# Side-chain swaps in an antibody Fv modelled against an Smr/MutS family protein

The target, an Smr/MutS family protein from an uncultured Butyricicoccus species, possibly a single domain: MKDYRIVNLELNHPAVRDMPARIEKELRQARGHQIRVLKFIHGYGSTGRGGKLRPAVRQVLDRACAAGQIICYVPGERFSIFDTDTQRALQACAELRRDPDLERHNNGVTFVLLSLR

The starting Fv, with VH and VL each numbered sequentially: VH: EVQLQESGPSLVKPSQTLSLTCSVTGDSITKNYWSWIRKFPGNKLEYMGYISFDGSTYYHPSLKSRISITRDTSKNQYYLQLNSVTTEDTATYYCASISKGVWGAGTTVTVSS VL: DIVLTQSPATLSVTPGDSVSLSCRASQSVYDLLHWYQQKSHESPRLLIKYASTRMSGIPSRFSGSGSGTDFTLSINSVETEDFGMYFCQQLSRMPFTFGGGTKLEIK

Co-folded model of the target and the binder:
Amino acid sequence: MKDYRIVNLELNHPAVRDMPARIEKELRQARGHQIRVLKFIHGYGSTGRGGKLRPAVRQVLDRACAAGQIICYVPGERFSIFDTDTQRALQACAELRRDPDLERHNNGVTFVLLSLR
Amino acid sequence: EVQLQESGPSLVKPSQTLSLTCSVTGDSITKNYWSWIRKFPGNKLEYMGYISFDGSTYYHPSLKSRISITRDTSKNQYYLQLNSVTTEDTATYYCASISKGVWGAGTTVTVSS
Amino acid sequence: DIVLTQSPATLSVTPGDSVSLSCRASQSVYDLLHWYQQKSHESPRLLIKYASTRMSGIPSRFSGSGSGTDFTLSINSVETEDFGMYFCQQLSRMPFTFGGGTKLEIK
């Protein structure tokens, strides 16, 4: 059963202005496939676009959370068993427990909790 | 390689404050979560609390009225203060990074008059 | 608080025996359970994270299994260096409580 999906947003020369539509598409597709947790890879400043994707992605996710379209999101730097939202995500998604970024504080990723079931 | 080392007194009188220091090398305490754990005579372990990378804290409910965990980021150290100790606070105290699975060597503190 | 009950409290064995140590949780902790070994005068050593993932440097004779409320640490062919205390810890919800331990001792 596949309830965890990873999307690399850095591929194919992404434009920051396209992130709202891209994220909304990815959220719709993930729901259609009963994905519980969606991981976005967006980078933050070493070899990427100086971290320009990260704020754009997280602004879209802030709005999605406020609108009730996602349960919450966890910035990769907060992805830890000590974080309450991370605990919810880990309980909902078994494969997430084996993600190599757990406890690594990776600024270049963001995890979206779509469903508890 | 992350290493943690506890320091502080081995003997504390009842009603005084127990104060311990954890010195961290190999990583910054402004990253991750940093815990205090104690082991009582008879091998019972108790999770006492943590201080997070941003300075926020968690305390075990049974200790909440007497415990304080603080840090000094310039020294890369974090601290335990336990007020109003009794003989039942006699234990070996550990600092630890649970996420990395790394514990200090532990320091035994006896509370006795 | 989530209570972890370890059994047996003491396990007396001869080197070469295979053993199983039990940890039972008062409510589901999913697979968010660690196993530690603590020898005399040493700090705890993390053996198994998340019920079944052996830490780097831990001998293959150690394995963990279980999920939900029922967990087992297995030691295949106990060696003399394995004697000591074994603790489980749940990481499902704060406080991250520990089991009471199993003492593995030479018969």

The starting site centred on a target loop carrying Ser80, Ile81 and Phe82. VH Tyr33, VH Tyr50, VH Ile98, VL Met94 and VL Phe96 gathered around Phe82. VL also reached the target's helical Gln91 and Arg97, while VH approached Glu103 in another loop. All structures and binding effects described here were calculated, and none was observed experimentally. Each variant was built from and compared with the incumbent, the best design so far.

## 1. VH Tyr33Trp and Ser99Asp

With VH Tyr33Trp and Ser99Asp, predicted binding was far weaker, and no reliable pose emerged. Tyr33, in CDR-H1, had rested on the target's Ser80 and Phe82, where tryptophan may have been too bulky. Ser99, in CDR-H3, had lain against target Glu103, which could repel an aspartate.

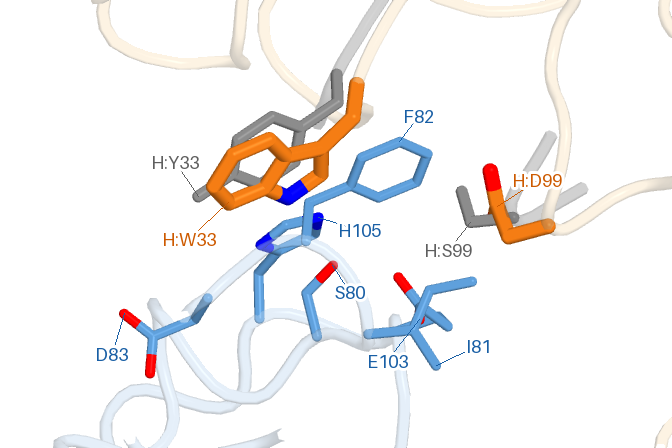
VH Tyr33Trp and Ser99Asp near target Ser80, Phe82 and Glu103, with old side chains gray, new ones orange and target residues blue. Dashes in these pictures mark polar contacts in a single prediction; a bond that most other predictions lack is treated as absent in the text.

## 2. VH Phe53Trp and VL Leu32Trp

Pairing VH Phe53Trp with VL Leu32Trp was computed to be strongly unfavorable, leaving the complex uncertain. Phe53, in CDR-H2, had only grazed the target's Arg78, whereas Leu32, in CDR-L1, had packed against its Arg97. The latter, closer contact may have offered little room for an indole ring.

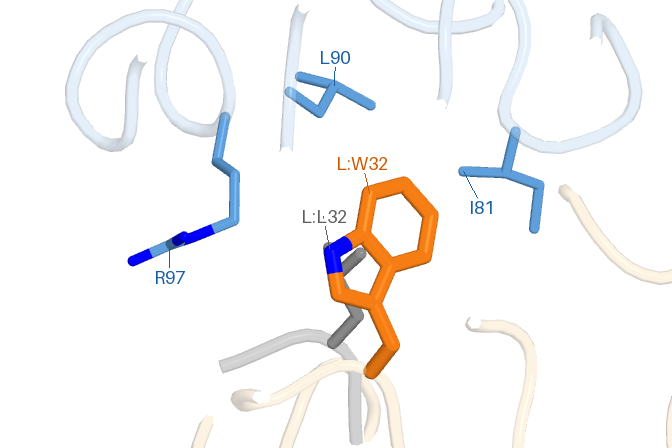
VL Leu32Trp beside target Ile81, Leu90 and Arg97.

## 3. VL Asp31Glu and Tyr50Asp

VL Asp31Glu and Tyr50Asp left computed binding about the same, and the incumbent was retained. The pose, however, differed. Asp31 had formed a salt bridge with target Arg97, but Glu31 merely brushed target Arg28. Tyr50, in CDR-L2, had covered the target's Ile81 and Leu102, while Asp50 found no lasting partner. These losses did not explain the even result.

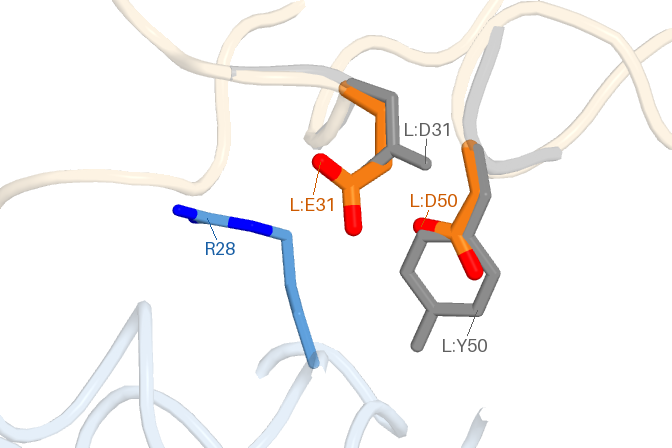
VL Tyr50Asp and Asp31Glu with target Arg28, the old binder superposed on the new pose.

## 4. VH Tyr33Lys and Tyr50Val, VL Tyr50Asp and Leu91Ile

The variant carrying VH Tyr33Lys and Tyr50Val with VL Tyr50Asp and Leu91Ile was expected to be a much weaker binder, and could not be placed with confidence. Both VH tyrosines had packed on target Phe82, and both VL residues on Ile81. Replacing the rings with charged or smaller groups plausibly stripped cover from this hydrophobic pair.

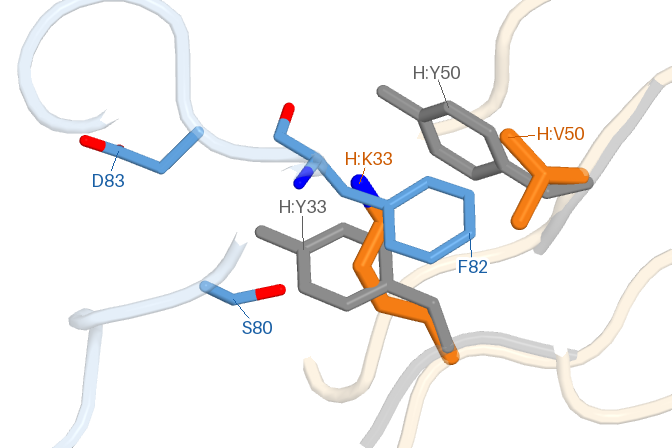
VH Tyr33Lys and Tyr50Val near target Ser80, Phe82 and Asp83, overlaid on the earlier pose.

## 5. VH Tyr50Trp, VL Tyr50Asp, Leu91Pro and Ser92Pro

Computed binding went down sharply with VH Tyr50Trp and VL Tyr50Asp, Leu91Pro and Ser92Pro, and the pose was unresolved. In CDR-L3, Leu91 had contacted target Ile81, and the Ser92 backbone had hydrogen-bonded to target Gln91. Consecutive prolines restrict a backbone and remove its amide hydrogens, which may have distorted the loop. The changed packing on the target's Phe82 and Ile81 from the two tyrosine swaps could also have contributed.

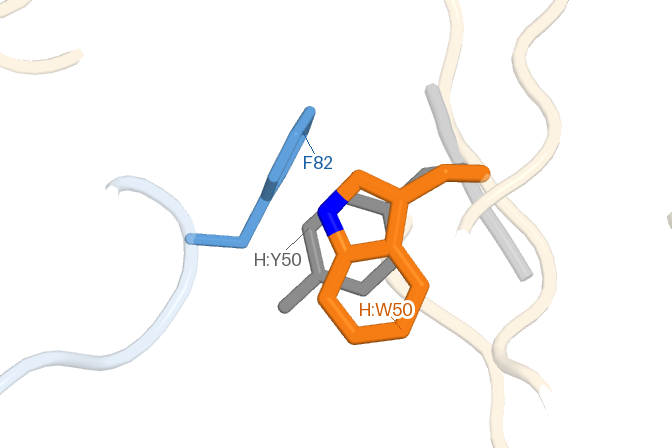
VH Tyr50Trp beside target Phe82, overlaid on the earlier pose.

## 6. VH Asn32Leu and VL Asp31Glu

VH Asn32Leu with VL Asp31Glu was predicted to impair binding severely, with no dependable pose. Asn32, in CDR-H1, had lightly touched the target's Glu103 and His105, polar neighbours that might suit leucine poorly. Glutamate kept the charge of Asp31, but its extra length may have misaligned the salt bridge to target Arg97, which was also absent in variant 3.

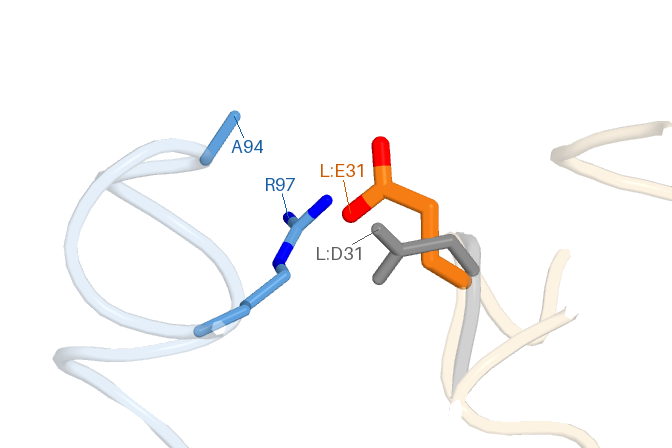
VL Asp31Glu near target Ala94 and Arg97, overlaid on the earlier pose.

## 7. VH Tyr33Phe and Ser99Met, VL Leu91Lys and Phe96Tyr

Combining VH Tyr33Phe and Ser99Met with VL Leu91Lys and Phe96Tyr made predicted binding much weaker and the placement doubtful. Leu91 and Phe96, both in CDR-L3, had lain on target Ile81, with Phe96 also meeting Phe82. A charge and a hydroxyl could be costly to bury there. The VH swaps meanwhile reduced polarity beside the target's Ser80 and Glu103.

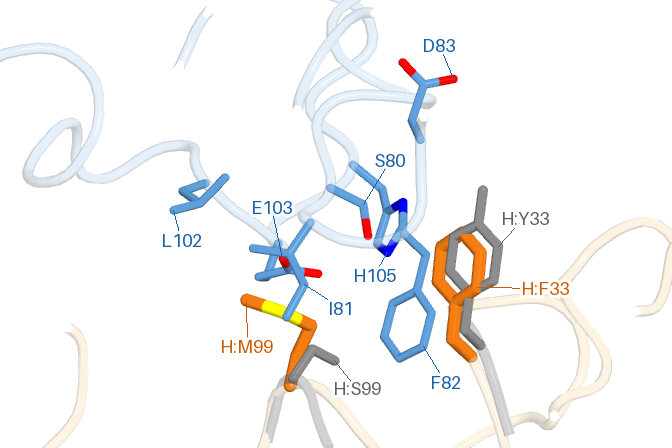
VH Tyr33Phe and Ser99Met near target Ser80, Phe82 and Glu103, overlaid on the earlier pose.

## 8. VH Tyr50Glu, VL Tyr30Arg, Tyr50Arg and Phe96Val

Together, VH Tyr50Glu and VL Tyr30Arg, Tyr50Arg and Phe96Val were computed to be highly unfavorable, and gave no credible complex. The lost rings had packed on the target's Phe82, Gln91, Ile81 and Leu102. Besides removing that surface, the swaps put positive charges in the region of target Arg97, possibly adding repulsion.

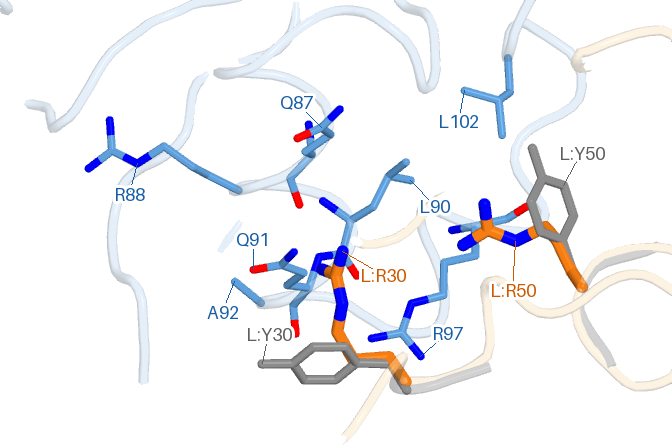
VL Tyr50Arg and Tyr30Arg near target Gln91, Arg97 and Leu102, overlaid on the earlier pose.

## 9. VH Tyr33Phe and Ser99Leu

For VH Tyr33Phe with Ser99Leu, computed binding fell steeply and the pose remained unsettled. Phenylalanine retained a ring for target Phe82 but offered no polar group to Ser80. Leucine put a larger, nonpolar group where serine had met target Glu103. Aspartate, methionine and leucine at VH 99 had all accompanied swaps at VH 33, so the two positions could not be judged separately.

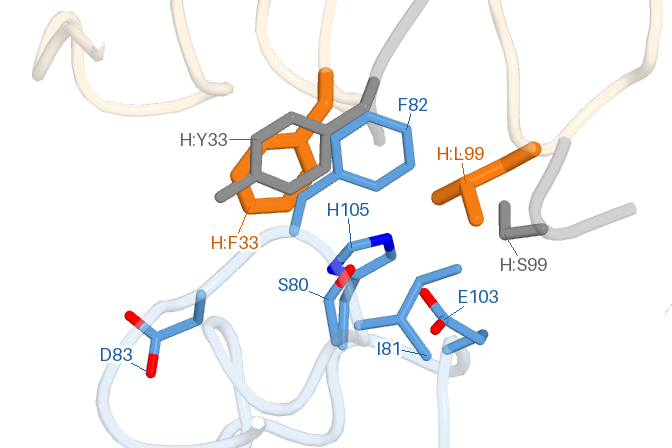
VH Ser99Leu and Tyr33Phe beside target Ser80, Phe82 and Glu103.

## 10. VH Ile98Met, VL Leu32Phe, Ser52Tyr and Phe96Pro

VH Ile98Met with VL Leu32Phe, Ser52Tyr and Phe96Pro was expected to give a far weaker binder, whose position was uncertain. Ile98 and Phe96 had both pressed on target Phe82, and proline could hardly replace an aromatic face. Phe32 again brought a ring toward target Arg97, perhaps crowding it. Ser52 had made no persistent contact.

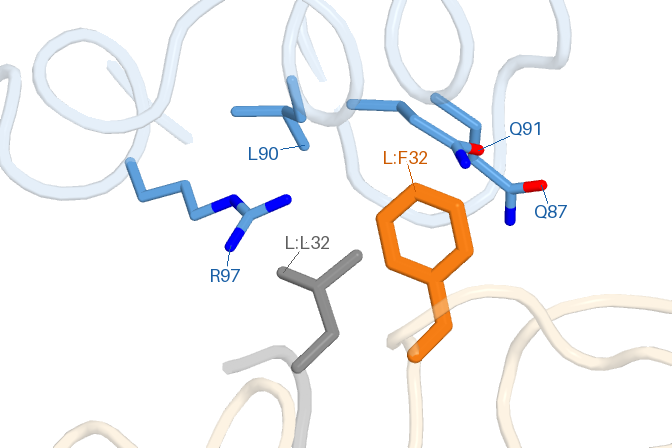
VL Leu32Phe near target Leu90, Gln91 and Arg97.

## 11. VH Ile98Leu, VL Thr53Glu, Arg93Gly and Met94Leu

Predicted binding was far weaker after VH Ile98Leu and VL Thr53Glu, Arg93Gly and Met94Leu, again without a trustworthy pose. Ile98 and Met94 had flanked target Phe82, and leucine preserved their hydrophobicity but not their shapes. Thr53 and Arg93 had lacked steady partners. A close fit around Phe82 might have been disturbed, although the contacts alone did not account for so large a loss.

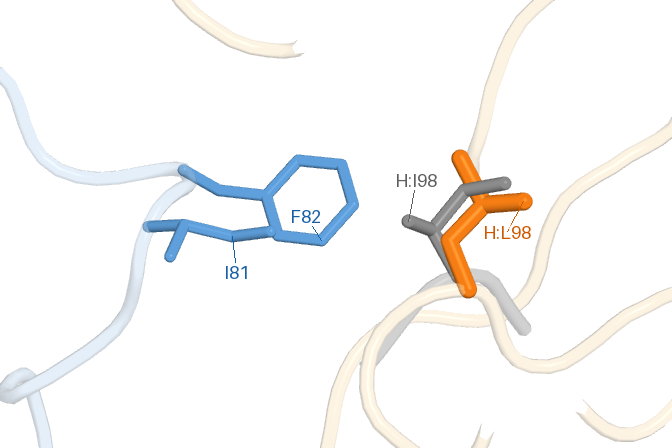
VH Ile98Leu beside target Ile81 and Phe82.

## 12. VH Tyr33His and Lys100Arg

VH Tyr33His with Lys100Arg was predicted to improve binding, and this variant became the incumbent. His33 kept the packing on target Phe82 but not that on Ser80. Elsewhere, the backbones of VH Lys31 and VL Leu91 gained hydrogen bonds to the target's His105 and Gln87, respectively.

Lys100, in CDR-H3, had made no stable contact, and Arg100 lay near the like-charged target Arg104, an unlikely source of benefit. A compact, polar ring at VH 33 may have let the Fv settle better, but neither swap was tested alone.

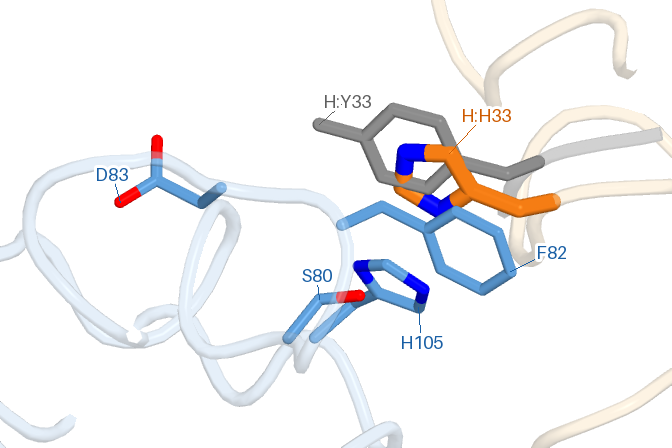
VH Tyr33His among target Ser80, Phe82, Asp83 and His105.

## 13. VH Lys31Asn and VL Leu91Phe

Computed binding went down with VH Lys31Asn and VL Leu91Phe. Asn31 only skimmed the target's Glu103 and His105, losing the backbone bond to His105. Phe91 still packed on target Ile81 but gave up the backbone bond to Gln87. VL Ser92 gained a hydrogen bond to target Gln91, yet VL Tyr50 left Ile81 and Leu102, and VL Met94 left Phe82. The larger ring may have displaced its neighbours.

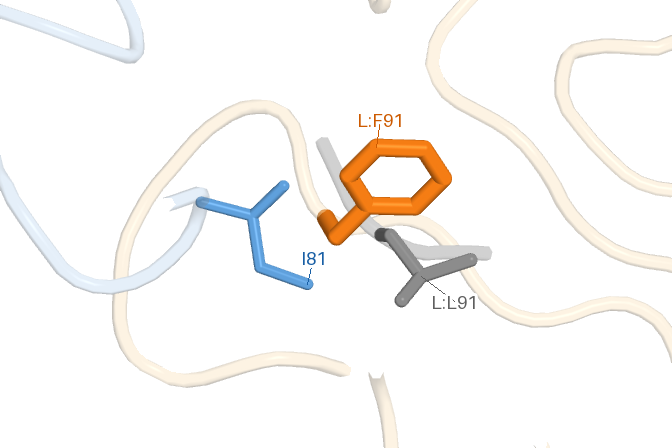
VL Leu91Phe beside target Ile81.

## 14. VH Asn32Leu and VL Leu32Tyr

The pairing of VH Asn32Leu and VL Leu32Tyr was computed to be very unfavorable, and yielded no convincing pose. Asn32 had been in marginal contact with target His105, and Leu32 had packed on target Arg97. Tyrosine, like tryptophan and phenylalanine before it, may have been too large at VL 32. Asn32Leu, however, had also been part of the loss in variant 6.

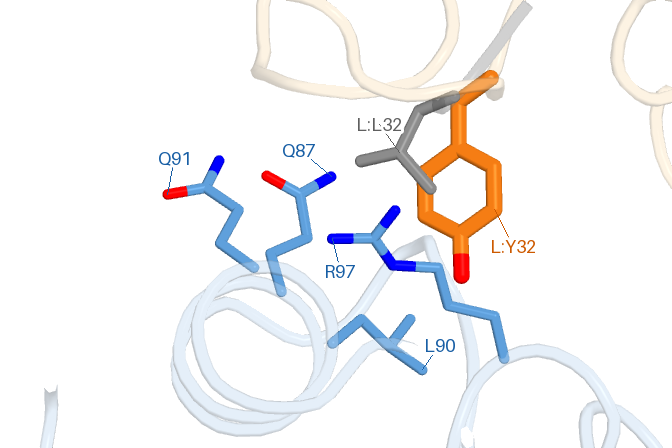
VL Leu32Tyr near target Leu90, Gln91 and Arg97.

## 15. VH Phe53Ile, VL Tyr30Leu, Leu32Ile and Ser92Gly

With VH Phe53Ile and VL Tyr30Leu, Leu32Ile and Ser92Gly, predicted binding was far stronger, and the variant replaced the incumbent. Ile53 kept the packing that Phe53 had by then made on target His105. Ile32 retained target Arg97 and also reached Ile81. Leu30 traded packing on target Gln91 for glancing contact with Leu90, Ala94 and Arg97, while Gly92, like serine, just grazed Gln87 and Gln91.

The pose shifted. VH His33 now hydrogen-bonded to target Ser80, and VH Tyr50 to the backbone of Phe82 and Asp83. This came at the cost of the VH Lys31 bond to His105, VH Ser99 packing on Glu103 and VL Tyr50 packing on Leu102. Less bulk at the rim may have allowed better seating on the central loop, though no single swap could be credited.

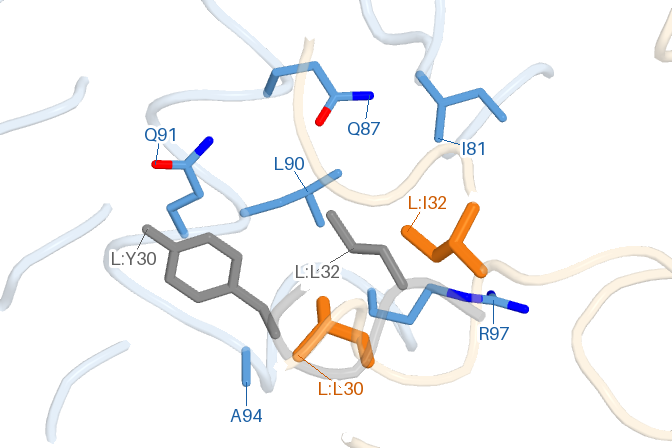
VL Leu32Ile and Tyr30Leu near target Ile81, Leu90, Gln91, Ala94 and Arg97.

## The resulting design and the target's preferences

Variant 15 was the best overall, with a confidently modelled interface and far stronger predicted binding than the start. It carried VH Tyr33His, Phe53Ile and Lys100Arg, and VL Tyr30Leu, Leu32Ile and Ser92Gly.

Its sequence: VH: EVQLQESGPSLVKPSQTLSLTCSVTGDSITKNHWSWIRKFPGNKLEYMGYISIDGSTYYHPSLKSRISITRDTSKNQYYLQLNSVTTEDTATYYCASISRGVWGAGTTVTVSS VL: DIVLTQSPATLSVTPGDSVSLSCRASQSVLDILHWYQQKSHESPRLLIKYASTRMSGIPSRFSGSGSGTDFTLSINSVETEDFGMYFCQQLGRMPFTFGGGTKLEIK

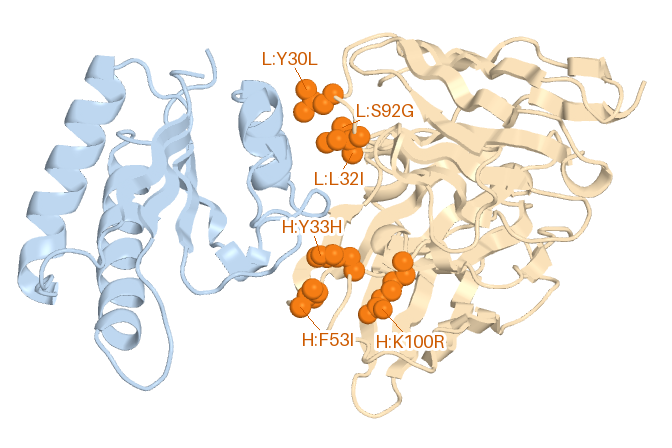
The whole final complex, with the target pale blue, the binder pale orange and side chains differing from the start as orange spheres.

The predictions favored a close hydrophobic enclosure of the target's Ile81 and Phe82, supplied by VH Tyr50 and Ile98 and VL Ile32, Leu91 and Phe96. They also favored rings able to hydrogen-bond to that loop: histidine at VH 33 for Ser80, and tyrosine at VH 50 for the backbone. Target His105 took packing from VH His33 and Ile53. Target Arg97 was served by a short acid, VL Asp31, with VL Ile32 and Tyr50 packed alongside. CDR-L3 met the target's helical residues through the Leu91 backbone bond to Gln87, an Arg93 hydrogen bond to Gln91, and Met94 packing on Thr84 and Gln87.

Because swaps always came in groups, the cautions remained tentative. The predictions favored compact aliphatic residues over aromatic ones at VL 32 and 91, and retaining VH Asn32 and Ser99. They weighed against prolines in CDR-L3 and against charging or shrinking the side chains that enclosed Ile81 and Phe82.